The target is the ribonuclease VapC from Curtobacterium, possibly a single domain of it. The site is a mostly helical surface, with a hydrophobic patch bordered by charged residues and loops.

Target sequence: MVLDANVVIALLDEGDGLHERAYDLVEDHAWDEFCTSALTLAEMLVRPASRGHADRERGTIERLGVSVVPVTGRTARWAADMRASRRLGMPDAVVLVTAQAVHGQLATFDRKLRRIAQAEGLDLAEP

Starting minibinder, 72 residues: MVAREVHKMVFRKLLVLGFLELERQGIPPPDLEIEDYDRLFDEVFPEDPEEISKEDVESILRFAREYARRFR

Co-folded model of the target and the binder:
């Protein structure tokens, strides 16, 4: 299961309703292998880094069993095509192509990203 | 084949979830390494289970809450 930043942020930071949804999603999918792209990991860690807690939050992500998928030259080329054809921001494009590359479900709360993922034939993780 | 490793992974994820909920309530989580999670798995499941059931999920989350309170 590929985790978008908004799922992990909601799980690790306070947030009404979204935290509970992220918790339920992760609990219900505890049997799945979790991963995220290196770019998505950077997004998750921006706020912790500004607070001096990046190492602690990275450790929690690691203990949750979230592996990191590198953004290679091939992945970058694929993300450029996805962004151009689907009018996505680069982070969302990288999330989509990462899910395609690992043949995994996508976990995200972003409604636009979910709609485009379905159009690309990806399975969406639901609680 | 690697069923035990899957069970340890699921157990660790659920403990981490339980500790996250306690941290949000102001209860500091224990400072555990991966090896500590493996040791706790062997303590809770001295015989490797055939599966981790839905009842086990609730028991594991309850264990996480009790365990964290011992370090307050």
């Amino acid at each position: 299961m590929v985790l978008d930043a908004n799922v992990v942020i909601a799980l690790l930071d306070e947030g009404d309703g979204l935290h509970e949804r992220a918790y339920d999603l992760v609990e219900d999918h505890a049997w799945d292998e979790f991963c995220t792209s290196a770019l998505t990991l950077a997004e998750m860690l921006v706020r912790p880094a500004s607070r001096g807690h990046a190492d602690r939050e990275r450790g929690t992500i690691e203990r949750l069993g979230v592996s990191v998928v590198p953004v290679t030259g091939r992945t970058a080329r694929w993300a450029a095509d996805m962004r151009a054809s689907r009018r996505l921001g680069m982070p969302d494009a990288v999330v989509l192509v990462t899910a395609q590359a690992v043949h995994g479900q996508l976990a995200t709360f972003d409604r636009k990203l979910r709609r485009i993922a379905q159009a690309e034939g990806l399975d969406l993780a639901e609680p | 084949m690697v069923a035990r490793e899957v069970h340890k992974m699921v157990f660790r994820k659920l403990l981490v979830l339980g500790f996250l909920e306690l941290e949000r309530q102001g209860i500091p989580p224990p400072d555990l390494e991966i090896e500590d999670y493996d040791r706790l798995f062997d303590e809770v499941f001295p015989e490797d289970p055939e599966e981790i059931s839905k009842e086990d999920v609730e028991s594991i989350l309850r264990f996480a809450r009790e365990y964290a309170r011992r370090f307050r």

The binder's first helix lies across target Leu11, Leu12, Tyr23, Val26 and Leu64, with target Trp31 toward one end and His19 toward the other. All structures and binding outcomes here come from computational prediction, not measurement. Each step mutates the reference, meaning the best binder so far, and only improvements carry forward.

## Step 1: positions 10 and 14

Q: What comes of mutating valine 10 to phenylalanine and leucine 14 to arginine in the first helix?

A: Predicted affinity falls. Phe10 keeps valine's contacts with target Ala30 and Trp31, and Arg14 forms a salt bridge with target Glu27. However, binder Ile52 and Val57 lose target Trp31 and Glu27, respectively, so the larger side chains may displace their neighbours.

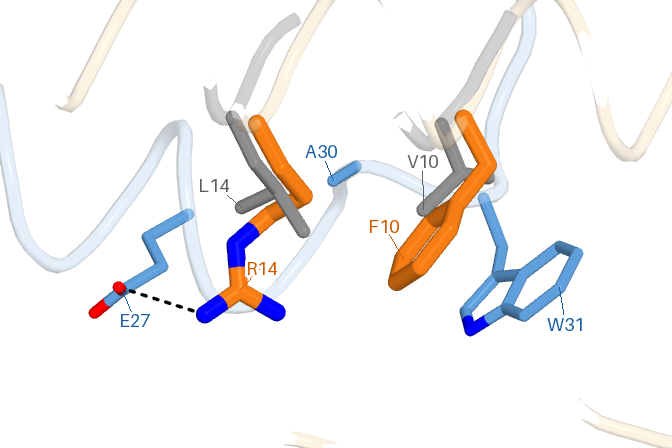
Valine 10 to phenylalanine and leucine 14 to arginine, with old side chains gray, new ones orange, and target Glu27, Ala30 and Trp31 blue. Dashes in these pictures mark polar contacts in a single prediction; the description keeps to bonds found in a majority of the models.

## Step 2: position 32

Q: What about leucine 32 to arginine, in a loop?

A: This is a far poorer predicted binder. Either residue only grazes target Arg63, so the contacts explain little, though charge repulsion is possible.

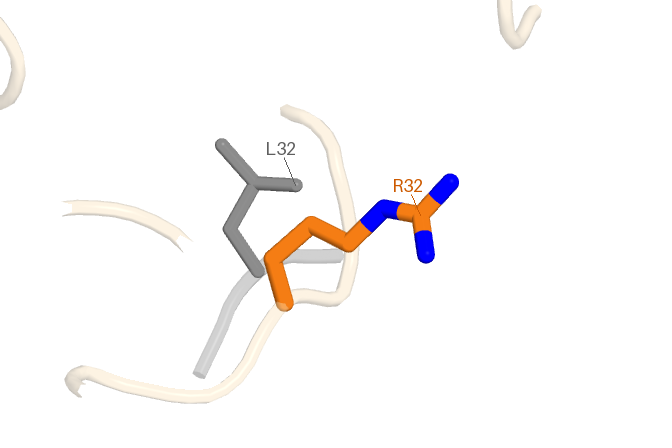
Leucine 32 to arginine, with no target residue near enough to draw.

## Step 3: position 21

Q: How does glutamate 21 to tryptophan fare in the first helix?

A: Predicted affinity falls. Glutamate hydrogen-bonds to target His19 and rests against it and Tyr23. Tryptophan, a poor substitute for a hydrogen-bond acceptor, merely brushes Tyr23.

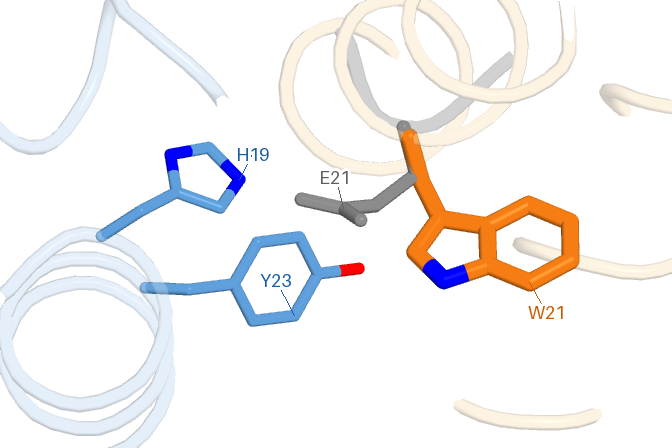
Glutamate 21 to tryptophan, beside target His19 and Tyr23.

## Step 4: positions 13 and 17

Q: What if we mutate lysine 13 to leucine and leucine 17 to isoleucine, midway along that helix?

A: Predicted affinity falls sharply. In the reference, Lys13 hydrogen-bonds to the target backbone at Ala30 and Asp32, while Leu17 nestles among target Leu11, Tyr23, Val26 and Glu27. The variant cannot be placed reliably, and either mutation could be responsible.

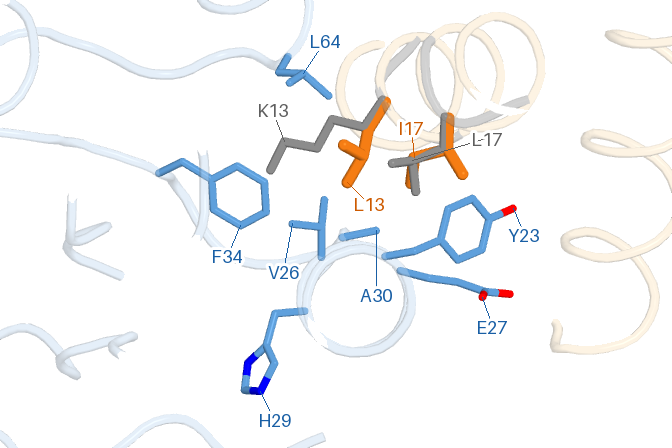
Lysine 13 to leucine and leucine 17 to isoleucine, overlaid on the reference pose near target Tyr23, Val26 and Ala30.

## Step 5: position 13

Q: And lysine 13 to arginine?

A: Predicted affinity rises, making this the new reference. Arg13 keeps the hydrogen bonds to the target backbone at Ala30 and Asp32 and adds others at Leu64 and Gly65. Its broad guanidinium group apparently bridges two stretches of backbone that lysine's single amine does not span.

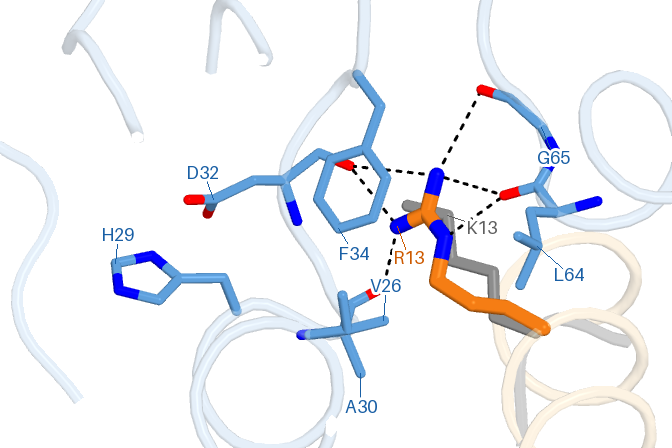
Lysine 13 to arginine, among target Ala30, Asp32, Leu64 and Gly65.

## Step 6: positions 32 and 34

Q: What follows from leucine 32 to asparagine with isoleucine 34 to leucine?

A: The pair gives a poorer predicted binder. Position 32 still skims target Arg63, while position 34, in the second helix, switches from target Glu62 to Arg63. Binder Glu33 loses its salt bridge to that arginine, which may explain the cost.

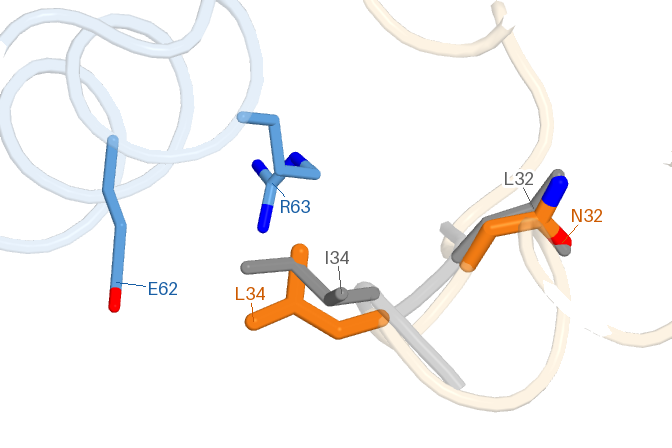
Leucine 32 to asparagine and isoleucine 34 to leucine, near target Glu62 and Arg63.

## Step 7: positions 16 and 51

Q: How about valine 16 to alanine with glutamate 51 to proline?

A: Predicted affinity falls. Ala16 still meets target Arg63 and Leu64, and loop position 51 has no lasting contact either way. Binder Arg12 loses its hydrogen bond to target Arg63, and binder Leu17 leaves target Leu11, suggesting a less snug first helix.

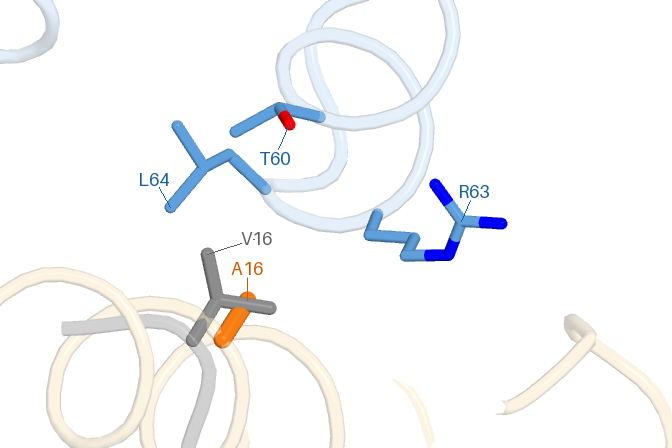
Valine 16 to alanine, facing target Thr60, Arg63 and Leu64.

## Step 8: positions 10 and 17

Q: What happens with valine 10 to isoleucine and leucine 17 to methionine?

A: Predicted affinity holds about level, so the reference stays. Ile10 retains target Ala30 and Trp31, while Met17 keeps target Tyr23, Val26 and Glu27 but loses Leu11. Similar hydrophobic residues seem tolerated here.

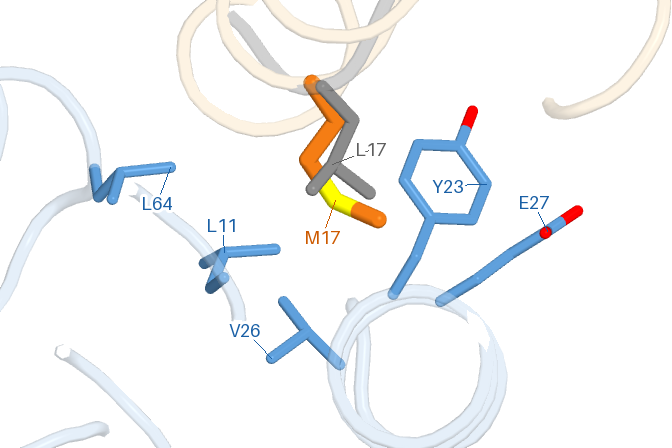
Leucine 17 to methionine, among target Leu11, Tyr23, Val26 and Glu27.

## Step 9: position 14

Q: What does leucine 14 to asparagine do?

A: It makes a much poorer predicted binder. Leucine's contact with target Ala30 disappears, and binder Arg13, Leu17 and Leu20 each exchange a packing partner. Asparagine is polar and less suited to helices, so it may unsettle this whole face.

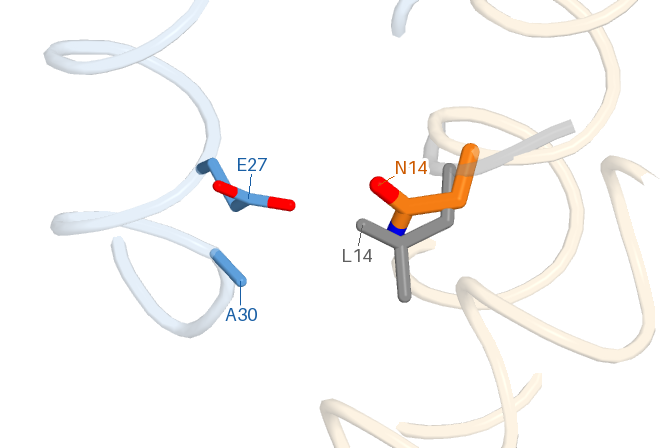
Leucine 14 to asparagine, near target Glu27 and Ala30.

## Step 10: position 20

Q: Further along the helix, what of leucine 20 to tryptophan?

A: Predicted affinity falls steeply. Trp20 keeps target Leu11 and Leu12 and adds Thr60 and Leu64, but binder Glu21 loses its hydrogen bond to target His19. The ring may be too bulky, despite touching more of the target.

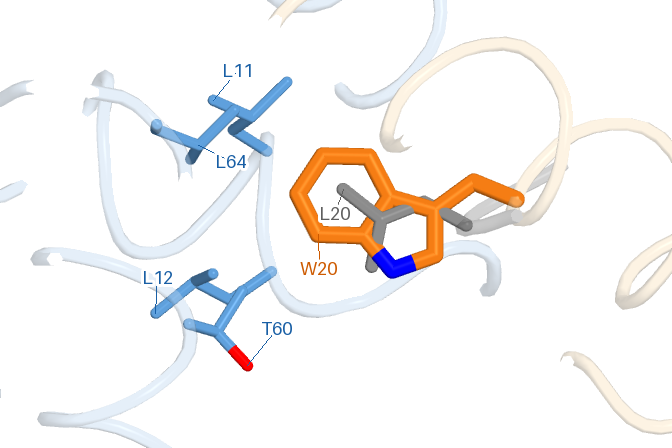
Leucine 20 to tryptophan, among target Leu11, Leu12, Thr60 and Leu64.

## Step 11: positions 13 and 61

Q: Where do arginine 13 to isoleucine and leucine 61 to alanine lead?

A: To a far poorer predicted binder. Ile13 touches target Tyr23 and Val26, but arginine's hydrogen bonds vanish and the binder shifts. Position 61, in the third helix, loses only faint target contacts. The missing bonds are a likely cause, though alanine could also loosen the fold.

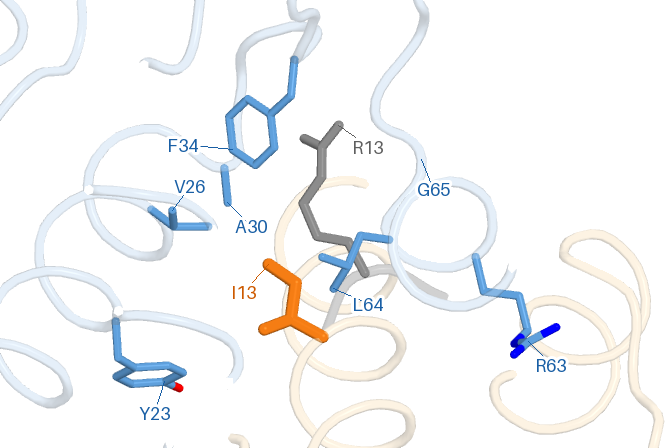
Arginine 13 to isoleucine, near target Tyr23, Val26, Ala30 and Leu64.

## Step 12: position 32

Q: How does the loop take leucine 32 to phenylalanine?

A: Predicted affinity is essentially unchanged, and the reference stands. Like leucine, phenylalanine hardly reaches target Arg63, and it preserves the loop's hydrophobic character. A salt bridge appears between binder Glu23 and target Arg56 without evident benefit.

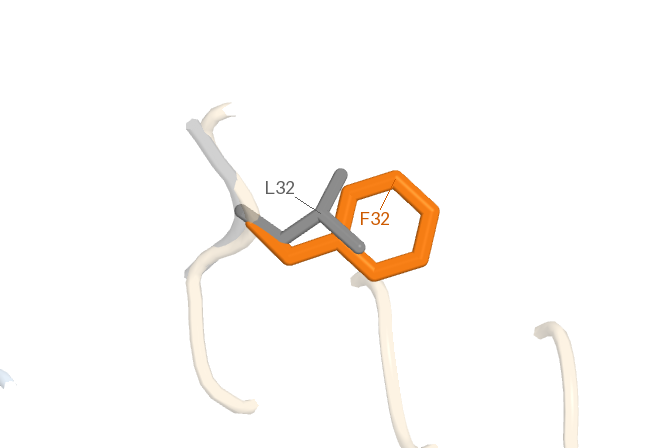
Leucine 32 to phenylalanine, with no target residue in drawing range.

## Step 13: positions 12 and 32

Q: What about arginine 12 to serine with leucine 32 to glutamate?

A: The result is a poorer predicted binder. Ser12, in the first helix, keeps the hydrogen bond to target Arg63's backbone but loses the packing, and Glu32 finds no stable partner. Binder Glu21 also loses its bond to target His19. The mutations' shares cannot be separated.

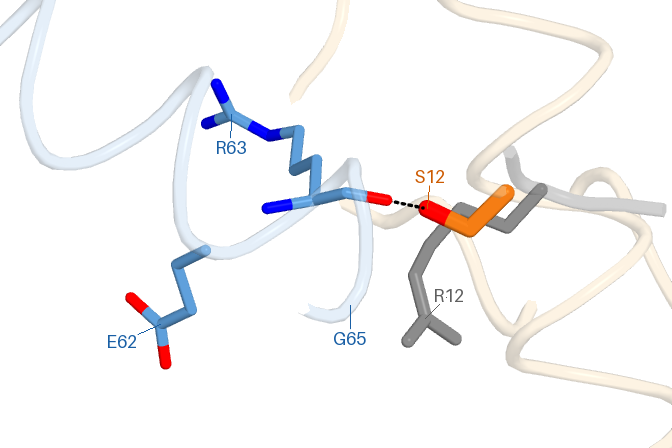
Arginine 12 to serine, beside target Glu62, Arg63 and Gly65.

## Step 14: positions 15 and 23

Q: What comes of leucine 15 to methionine and glutamate 23 to arginine, both in the first helix?

A: This is a better predicted binder, and both mutations enter the reference. Glu23 only brushes target Glu14, whereas Arg23 hydrogen-bonds to target Leu12's backbone and forms a salt bridge with target Glu57, despite the like charge of target Arg56 nearby. Position 15 stays off the interface, so Arg23 is the likelier cause, though it is not tested alone.

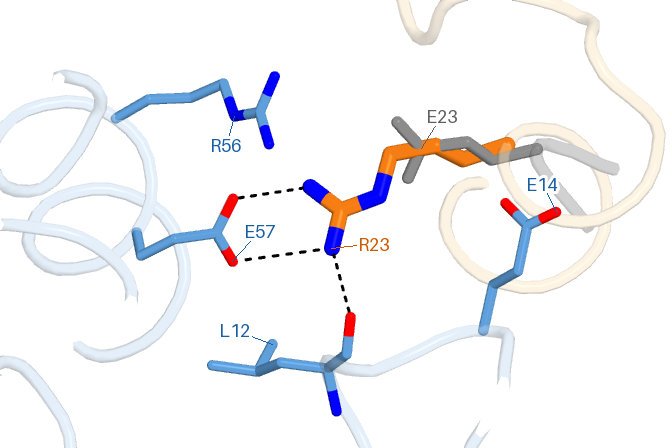
Glutamate 23 to arginine, among target Leu12, Glu14, Arg56 and Glu57.

## Step 15: position 6

Q: Early in the first helix, what does valine 6 to lysine do?

A: Predicted affinity barely moves, so valine stays. Unlike valine, Lys6 engages the target, lying against Trp31, bonding to its backbone and pairing with target Glu33. Competition from water may offset these gains, as may binder Leu17's lost contact with target Leu11.

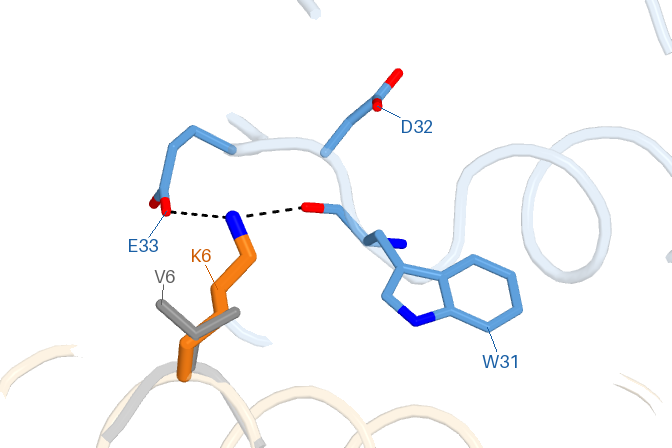
Valine 6 to lysine, beside target Trp31, Asp32 and Glu33.

## Step 16: positions 6 and 65

Q: And valine 6 to lysine together with arginine 65 to lysine?

A: Predicted affinity is again level, and neither is kept. Lys6 repeats its contacts with target Trp31 and Glu33, while binder position 65, in the third helix, remains outside the interface.

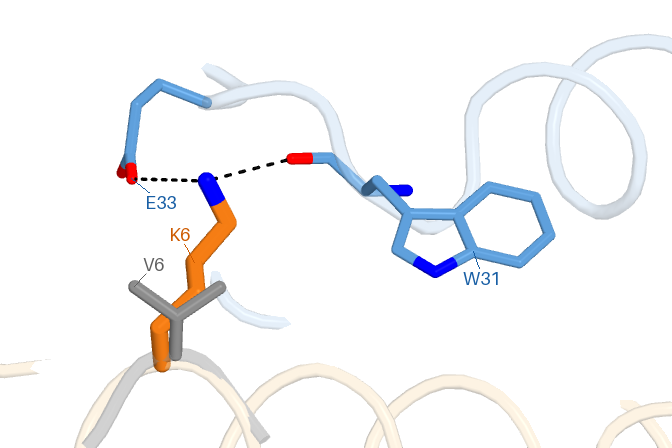
Valine 6 to lysine, near target Trp31 and Glu33.

## Step 17: positions 7 and 8

Q: What follows from histidine 7 to asparagine and lysine 8 to leucine?

A: We get a comparable predicted binder and keep the reference. Neither first-helix position holds the target, before or after. Elsewhere, changes may cancel: binder Lys54 gains target Trp31, while binder Arg12 and Leu20 lose target Arg63 and Thr60, respectively.

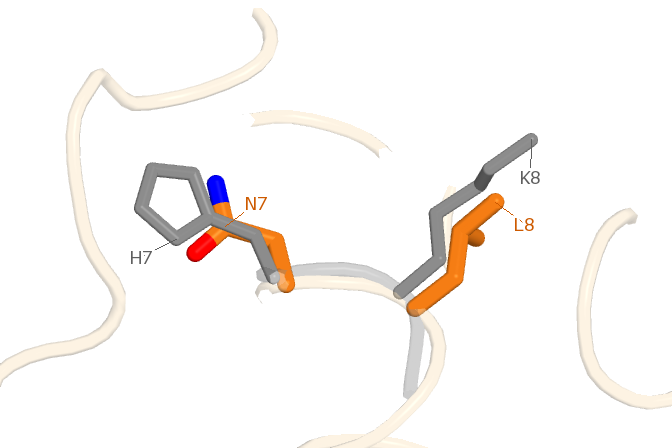
Histidine 7 to asparagine and lysine 8 to leucine, with no target residue close enough to show.

## Step 18: position 71

Q: How does phenylalanine 71 to valine fare in the third helix?

A: Predicted affinity stays about the same, and the reference is retained. Neither side chain makes a lasting target contact, which probably explains the indifference.

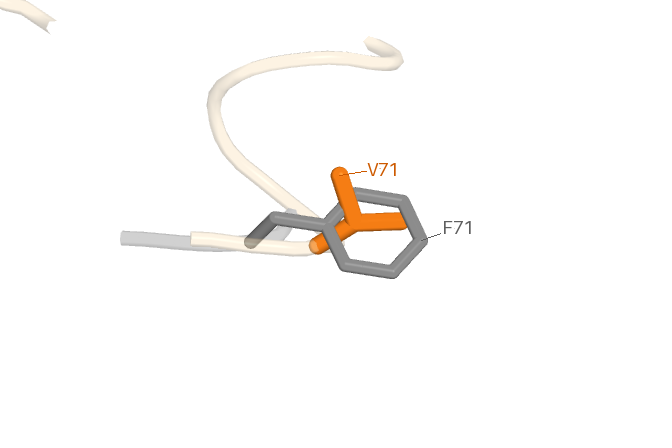
Phenylalanine 71 to valine, with no target residue near enough to appear.

## What the target wants

The best design carries lysine 13 to arginine, leucine 15 to methionine and glutamate 23 to arginine. It is a far better predicted binder than the start, with a confidently modelled interface.

Final sequence: MVAREVHKMVFRRLMVLGFLELRRQGIPPPDLEIEDYDRLFDEVFPEDPEEISKEDVESILRFAREYARRFR

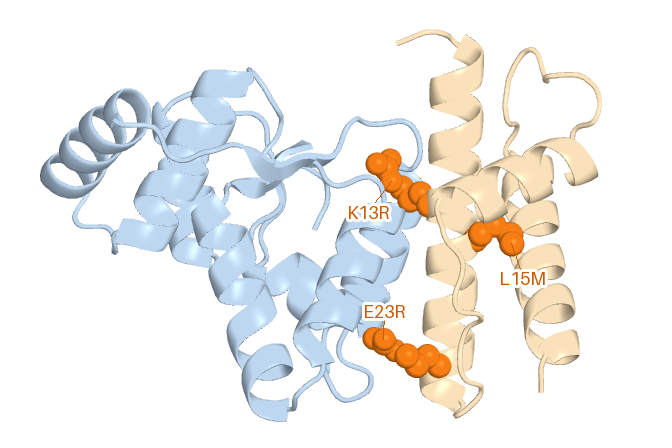
The final complex, with the target pale blue, the binder pale orange and the mutated side chains as orange spheres.

The predictions favor a first helix that combines hydrophobic packing with hydrogen bonds to the target's backbone. Binder Arg13 has the clearest support, and Arg23 probably helps near target Leu12 and Glu57. Moderately sized hydrophobic residues suit binder positions 10, 14, 16, 17 and 20. Binder Glu21 suits target His19, binder Arg12 lies against target Arg63, and loop position 32 appears to prefer a hydrophobic side chain.

The predictions disfavor tryptophan at binder position 20 or 21, asparagine at 14 and arginine at 32. Aliphatic residues at 13 also look costly, though they appear only in paired mutations. Extra contacts at the rim, like those of binder Lys6, need not raise predicted affinity.